# Fitting an antibody to a phage DNA-binding protein

A surface that mixes lysines and arginines with exposed hydrophobic side chains poses an awkward chemical problem. A binder has to make up for the water it strips from each charged group while also fitting the greasy patches in between. The target here, a DNA-binding protein from an uncultured Caudovirales phage, presented such a surface at a largely helical site.

Target sequence: MISLDAKRIVKRFGGRIELWRRLSANGQHISVKTIEKWMERNSIPSARLLILMDLAKKEKLPLDLDEYTIKSK

Starting antibody variable domains: VH: EVQLVESGGDLVKPGGSLKLSCAASGFTVESYDMSWVRQTPDKRLEWVATISDGDSFIYYPDSVKGRFTISRDNAKNTLYLQMSSLKSEDSAMYYCARESKSYGIPFEYWGQGTLVTVSA VL: DIVMTQSPSSLTVTAGEKVTMSCTSSQSLLDTDDGKDYLTWYQQKPGQPPKVLIYWASTRFSGVPDRFTGSGSGTDFTLTISSVQAEDLAVYYCQNIFSYNLTFGGGTKLELK

This is the structural model for those sequences.
């Protein structure tokens, strides 16, 4: 099983509140609770993940998904 | 059985400090998002602090940020709210609350409250 | 911050009457990922802390009688009590749980004649 370390990704963006604010500013209307579900499940919907990668690229520090990959058997 | 018992409310002067406690039983405080919610004399409810499970992420509204500190002692199974630079608008009944992860309810369980009065 | 506005501020009714109260939010509480409205209703009886009545705008919490119905979506929400009983004397609050700043409405006080 391959999944994302969503907690580390959220932390990379400054935590749940900061990520929520940045997603809201980018037109993504989701609750803070939805971000918490990503963290609990180690899964981010692909459309949202693409937005996160674009935000990170604009900050000139691209999100490298290999660094946030969790492998389990 | 989940129980939350608040204590430490008192009469203090403006600029003073208080530390509130919330003794929990029937669950482990470390495993849940825990919050403080206050009810002012006009019966308005205001959320004032949350500490997340496991990761110790902490949130405050702007009205108390920098003056209030939420913390917990997992060995004592107790939640705390350290209040400083108290103002008259901080006068309220302070409730401790626990989330429900299953239903996404941030304030599923409430204590009976502890009264804080800030008066000159 | 999301501002929650409740109306009316108080109601006085006779037992058995149908009661409807309103809660509006300054921003939509509808999460576009899970399709749920992040709105909770609380009941607070005199001398007691609040307790959860309805979550996700329309789902009754365990043990809540069928006479309580939550409805609405987005920015406009309604709590209805189909036949008010004496034990329903309370203040009812709605709450935004969409944002990190968990804001409450000002409450609707229900009184019985």
């Amino acid at each position: 099983m391959i999944s994302l370390d969503a907690k580390r990704i959220v932390k990379r963006f400054g935590g749940r509140i900061e990520l929520w604010r940045r997603l809201s500013a980018n037109g993504q209307h989701i609750s803070v609770k939805t971000i918490e579900k990503w963290m609990e499940r180690n899964s981010i919907p692909s459309a949202r993940l693409l937005i996160l990668m674009d935000l990170a690229k604009k900050e000139k520090l691209p999100l490298d998904l290999d660094e946030y990959t969790i492998k389990s058997k | 059985e989940v129980q939350l018992v608040e204590s430490g409310g008192d009469l203090v002067k403006p600029g003073g400090s208080l530390k509130l406690s919330c003794a929990a039983s029937g669950f482990t405080v470390e495993s849940y998002d825990m919050s403080w919610v206050r009810q002012t004399p006009d019966k308005r409810l205001e959320w004032v602090a949350t500490i997340s499970d496991g990761d110790s992420f902490i949130y405050y509204p702007d009205s108390v940020k920098g003056r209030f500190t939420i913390s917990r002692d997992n060995a004592k199974n107790t939640l705390y709210l350290q209040m400083s630079s108290l103002k008259s608008e901080d006068s309220a009944m302070y409730y401790c609350a626990r989330e429900s992860k299953s239903y996404g309810i941030p304030f599923e369980y409430w204590g009976q409250g502890t009264l804080v009065t800030v008066s000159a | 911050d999301i501002v929650m506005t409740q109306s009316p501020s108080s109601l006085t009714v006779t037992a058995g009457e149908k009661v409807t109260m309103s809660c509006t939010s300054s921003q939509s509480l509808l999460d576009t990922d899970d399709g749920k409205d992040y709105l909770t209703w609380y009941q607070q009886k005199p001398g007691q802390p609040p307790k959860v009545l309805i979550y996700w705008a329309s789902t009754r919490f365990s043990g809540v009688p069928d006479r309580f119905t939550g409805s609405g979506s987005g920015t406009d929400f309604t709590l209805t009590i189909s036949s008010v009983q004496a034990e329903d004397l309370a203040v009812y609050y709605c709450q935004n749980i969409f944002s990190y700043n968990l804001t409450f409405g000002g409450g609707t006080k229900l009184e019985l004649k």

Numbering runs sequentially along each chain. Antibody residues are labelled heavy or light, and all others belong to the target. Every structure and binding effect came from a computational prediction, not from measurement. Each variant made one replacement in the baseline, the best design up to that point.

1. Heavy Phe57, in the CDR-H2 loop, had no consistent contact with the target before it was changed to Glu. Here the replacement raised predicted binding greatly, and the variant became the baseline. The glutamate lay against Arg16 and hydrogen-bonded to its backbone, so the gain probably came from giving that basic residue a polar, acidic partner.

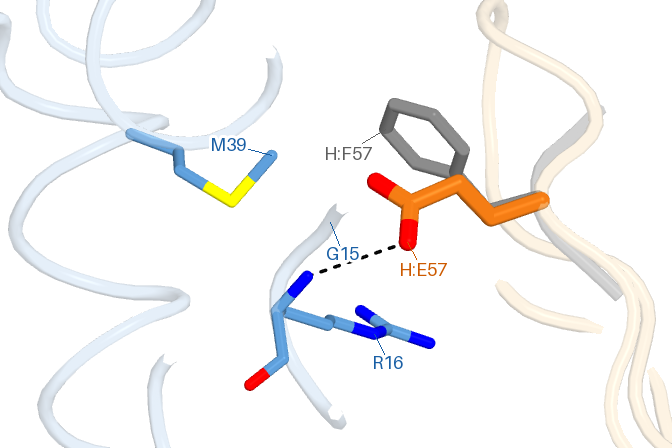
Heavy Phe57 to Glu, with the old side chain in gray, the new one in orange and target Gly15, Arg16 and Met39 in blue. Here and below, any dashes link polar atoms that lie close in one sampled model; the text counts only contacts that most of the models share.

2. Heavy Tyr103 to Asp, in CDR-H3, removed a tyrosine that rested on Glu36 and Lys37 and hydrogen-bonded to Glu40. Versus the baseline, this variant was predicted to bind about equally well, and it was set aside. The aspartate formed a salt bridge with Lys37, which may have offset the lost contacts.

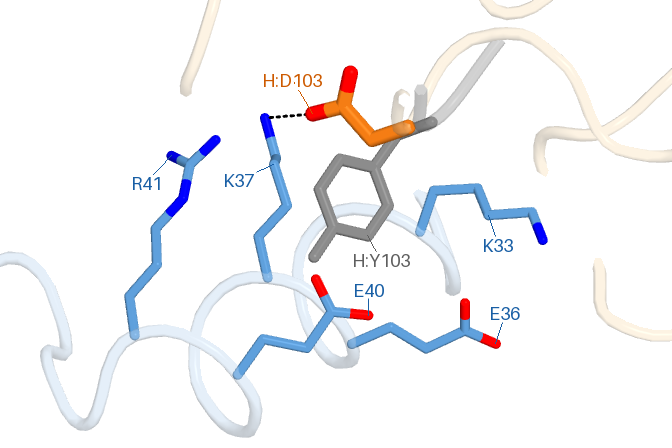
Heavy Tyr103 to Asp, with target Glu36, Lys37 and Glu40.

3. Consider heavy Glu99 to Leu. This CDR-H3 glutamate had paired with Lys33 in the starting design but had no stable partner in the baseline. The replacement left modelled binding about the same and was not kept. Leucine only grazed Lys33, suggesting that neither side chain contributed much.

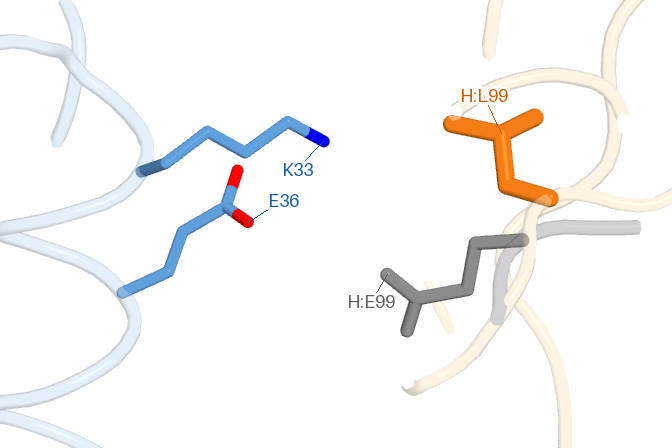
Heavy Glu99 to Leu, with target Lys33 and Glu36.

4. Light Asp31 to Thr altered a CDR-L1 residue that touched Ile30 and hydrogen-bonded to Thr34 and to both the side chain and backbone of Ser31. Here the replacement lowered predicted binding sharply and was rejected. Threonine made only glancing contacts, and neighboring light Thr32 lost its hydrogen bonds to His29. New backbone bonds formed elsewhere, but they apparently could not replace the network around the carboxylate.

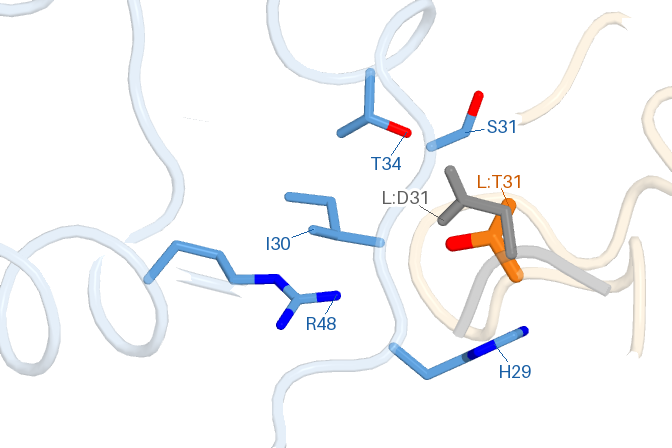
Light Asp31 to Thr, with target His29, Ile30, Ser31 and Thr34.

5. Light Phe98 to Trp enlarged a CDR-L3 residue that sat against Trp20, His29, Ile30 and Ser31, with a backbone hydrogen bond to Val32. Versus the baseline, this variant was expected to be a far weaker binder, so phenylalanine stayed. Tryptophan kept the same contacts, which therefore did not explain the loss. The larger ring may have fitted with strain.

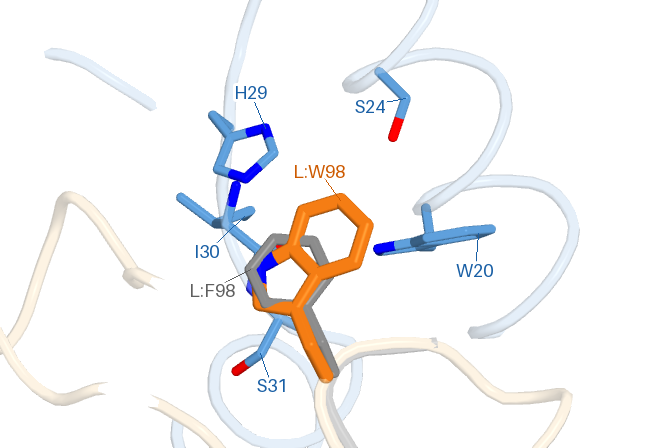
Light Phe98 to Trp, with target Trp20, His29, Ile30 and Ser31.

6. Next came light Asp34 to Ser, at a CDR-L1 position that formed a salt bridge with Lys37. It hurt predicted binding and was dropped. Serine merely brushed Thr34, and elsewhere heavy Tyr59 lost its hold on Arg16. Giving up a well-placed charge pair was a likely part of the cost.

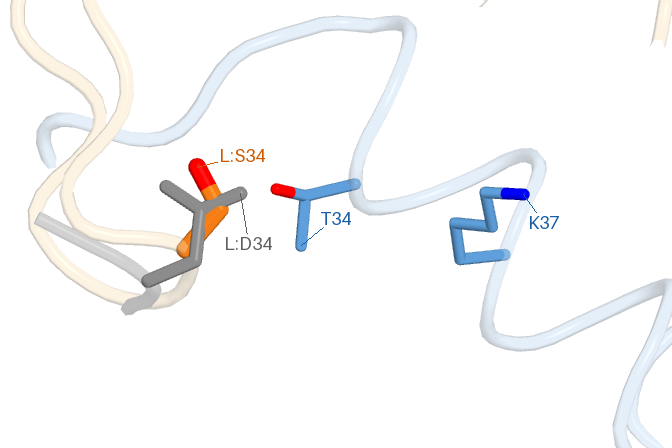
Light Asp34 to Ser, with target Thr34 and Lys37.

7. Light Ser99 to Met lengthened a CDR-L3 side chain that lay against Trp20. Here the replacement lowered computed binding, and serine was retained. Methionine still touched Trp20, but light Tyr100 no longer did, suggesting that the extra bulk crowded its neighbor away.

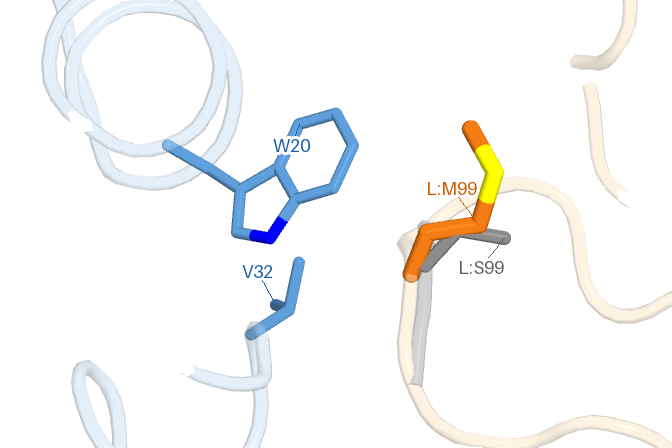
Light Ser99 to Met, with target Trp20 and Val32.

8. Heavy Ser52 to Trp put a large ring at a CDR-H2 position that had scarcely reached Arg16. The variant was predicted to be about as good a binder as the baseline and was not adopted. Tryptophan settled against Arg16 and Met39, but the added contact seemed to bring no net benefit.

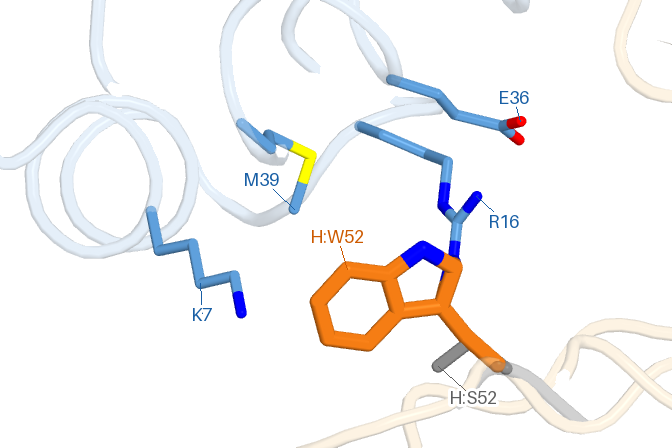
Heavy Ser52 to Trp, with target Arg16 and Met39.

9. Now consider light Phe98 to Ser, which removed the ring nestled among Trp20, His29, Ile30 and Ser31. It severely hurt predicted binding and was discarded. The complex could not be modelled reliably, so there were no new contacts to interpret. Together with the tryptophan result, this suggested a patch closely matched to the size and shape of phenylalanine.

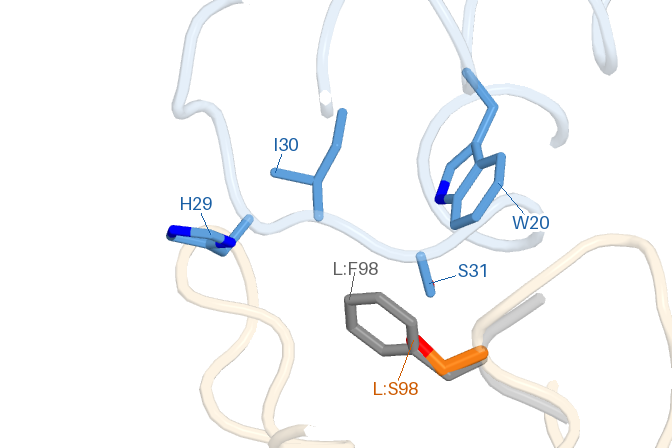
Light Phe98 to Ser, with target Trp20, His29, Ile30 and Ser31.

10. Light Tyr100 to Glu exchanged a CDR-L3 ring that covered Ile17 and Trp20 for an acid. Here predicted binding fell, and the baseline stood. Glutamate still touched Ile17 and formed a salt bridge with Arg21, but it lost Trp20, while heavy Lys65 ended up near the like charge of Arg21. The aromatic packing was probably worth more than the new ion pair.

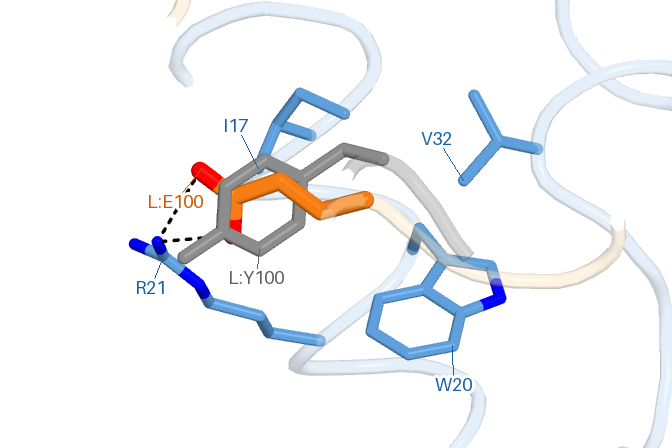
Light Tyr100 to Glu, with target Ile17, Trp20 and Arg21.

11. Light Asp33 to Glu extended a CDR-L1 acid that contacted Ile30 and Thr34 and formed a salt bridge with Arg48. Versus the baseline, this variant was predicted to be the stronger binder, and it became the new baseline. Glutamate kept the bridge, reached Pro45 and Trp38, and hydrogen-bonded to the latter. That extra reach apparently outweighed losing the Ile30 contact and a hydrogen bond from light Thr32 to Arg48.

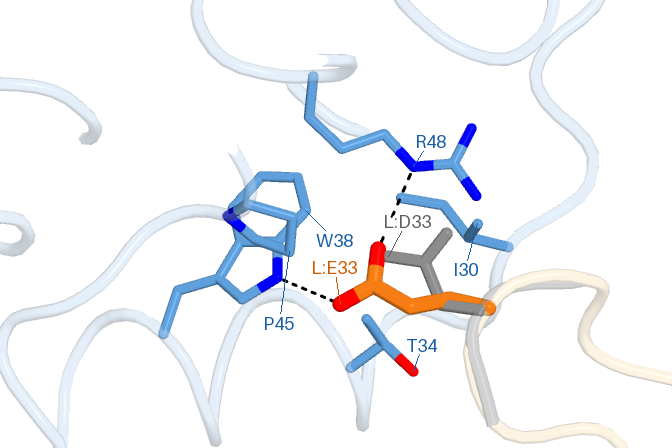
Light Asp33 to Glu, with target Thr34, Trp38, Pro45 and Arg48.

12. Take light Ile97 to Ser, at a CDR-L3 position that only skimmed Lys33. It made little difference to modelled binding and was not carried forward. Serine lightly touched Ser31 and Lys33, and the heavy chain gained contacts with Arg16 and Lys33. The position itself seemed peripheral.

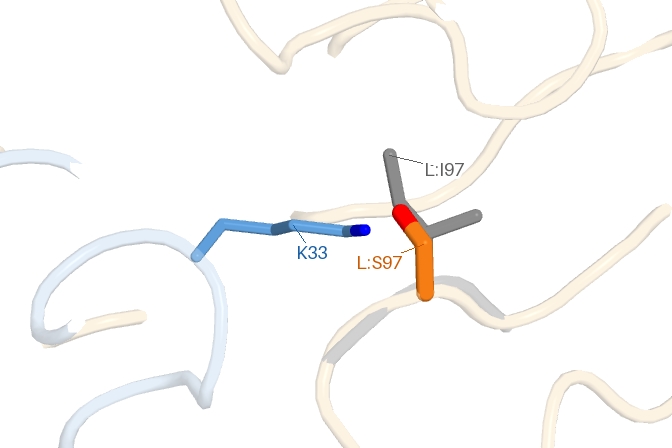
Light Ile97 to Ser, with target Lys33.

13. Heavy Tyr59 to His changed a CDR-H2 residue that leaned on Arg16 and Ile17 and hydrogen-bonded to the arginine. Here the replacement kept predicted binding roughly steady, so tyrosine remained. Histidine held only Ile17, and new packing by light Asp31 and light Tyr100 may have compensated.

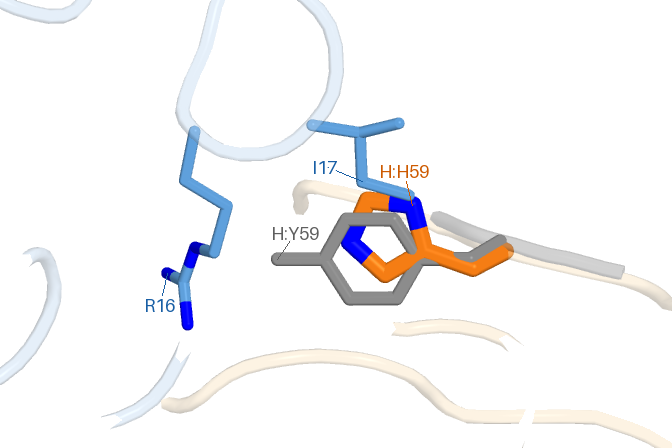
Heavy Tyr59 to His, with target Arg16 and Ile17.

14. Light Tyr38 to Trp enlarged a CDR-L1 side chain that touched Ser31 and Lys33 and hydrogen-bonded to Lys37. Against the baseline, this variant was expected to bind about as well, and it was passed over. The new ring kept the packing and hydrogen-bonded to Ser31. Light Asp34 lost its salt bridge to Lys37 while heavy Glu99 gained one to Lys33, plausibly an even trade.

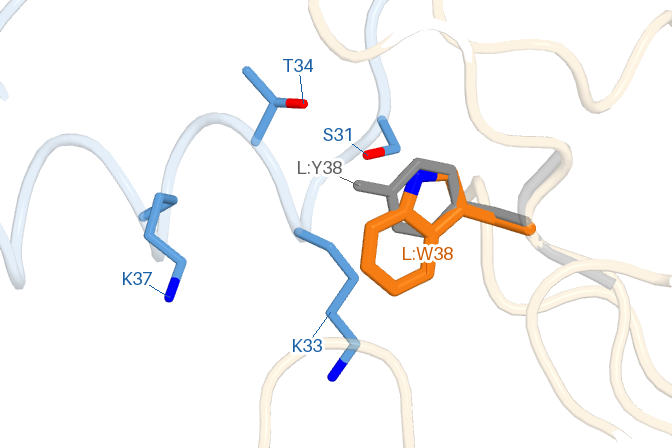
Light Tyr38 to Trp, with target Ser31, Lys33 and Lys37.

15. Consider light Asp34 to Glu, which lengthened the acid paired with Lys37. It hurt predicted binding and was rejected. The salt bridge survived, but light Tyr38 lost its hydrogen bond to the same lysine. Since serine had also done worse, this position probably needed both the charge and the short reach of aspartate.

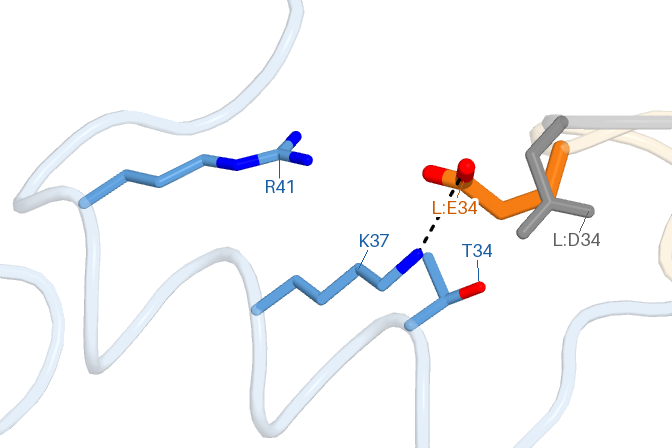
Light Asp34 to Glu, with target Thr34, Lys37 and Arg41.

The best design combined heavy Phe57 to Glu with light Asp33 to Glu. It was predicted to bind far better than the starting antibody, although confidence in its interface was only moderate.

Final sequences: VH: EVQLVESGGDLVKPGGSLKLSCAASGFTVESYDMSWVRQTPDKRLEWVATISDGDSEIYYPDSVKGRFTISRDNAKNTLYLQMSSLKSEDSAMYYCARESKSYGIPFEYWGQGTLVTVSA VL: DIVMTQSPSSLTVTAGEKVTMSCTSSQSLLDTEDGKDYLTWYQQKPGQPPKVLIYWASTRFSGVPDRFTGSGSGTDFTLTISSVQAEDLAVYYCQNIFSYNLTFGGGTKLELK

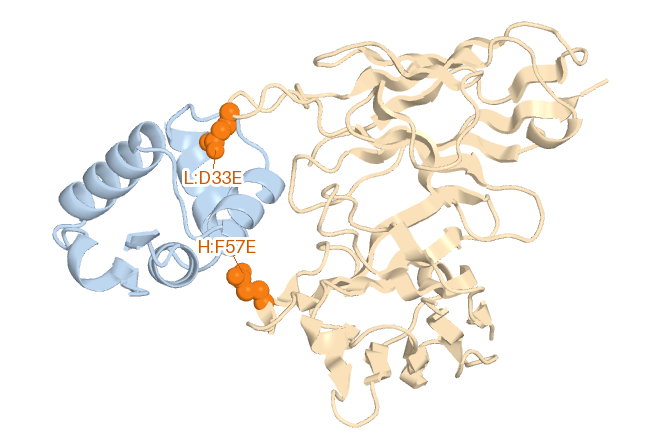
The final complex, with the target in pale blue, the antibody in pale orange and the replaced side chains as orange spheres.

Overall, the predictions favored acids of the appropriate length at particular places. Glutamate suited heavy position 57, where it formed a salt bridge with Arg16 in the final model, and light position 33, where it reached both Trp38 and Arg48. Aspartate suited light position 31, for hydrogen bonds to Ser31 and Thr34, and light position 34, for pairing with Lys37. Around Trp20, the preferred arrangement was light Phe98, a small light Ser99 and an aromatic light Tyr100.

Heavy positions 52, 59, 99 and 103 and light positions 38 and 97 each tolerated the one replacement tried, without predicted gain. The changes to avoid were resizing light Phe98, removing the acid at light Asp31, neutralizing or lengthening light Asp34, adding bulk at light Ser99, and trading the ring of light Tyr100 for a salt bridge.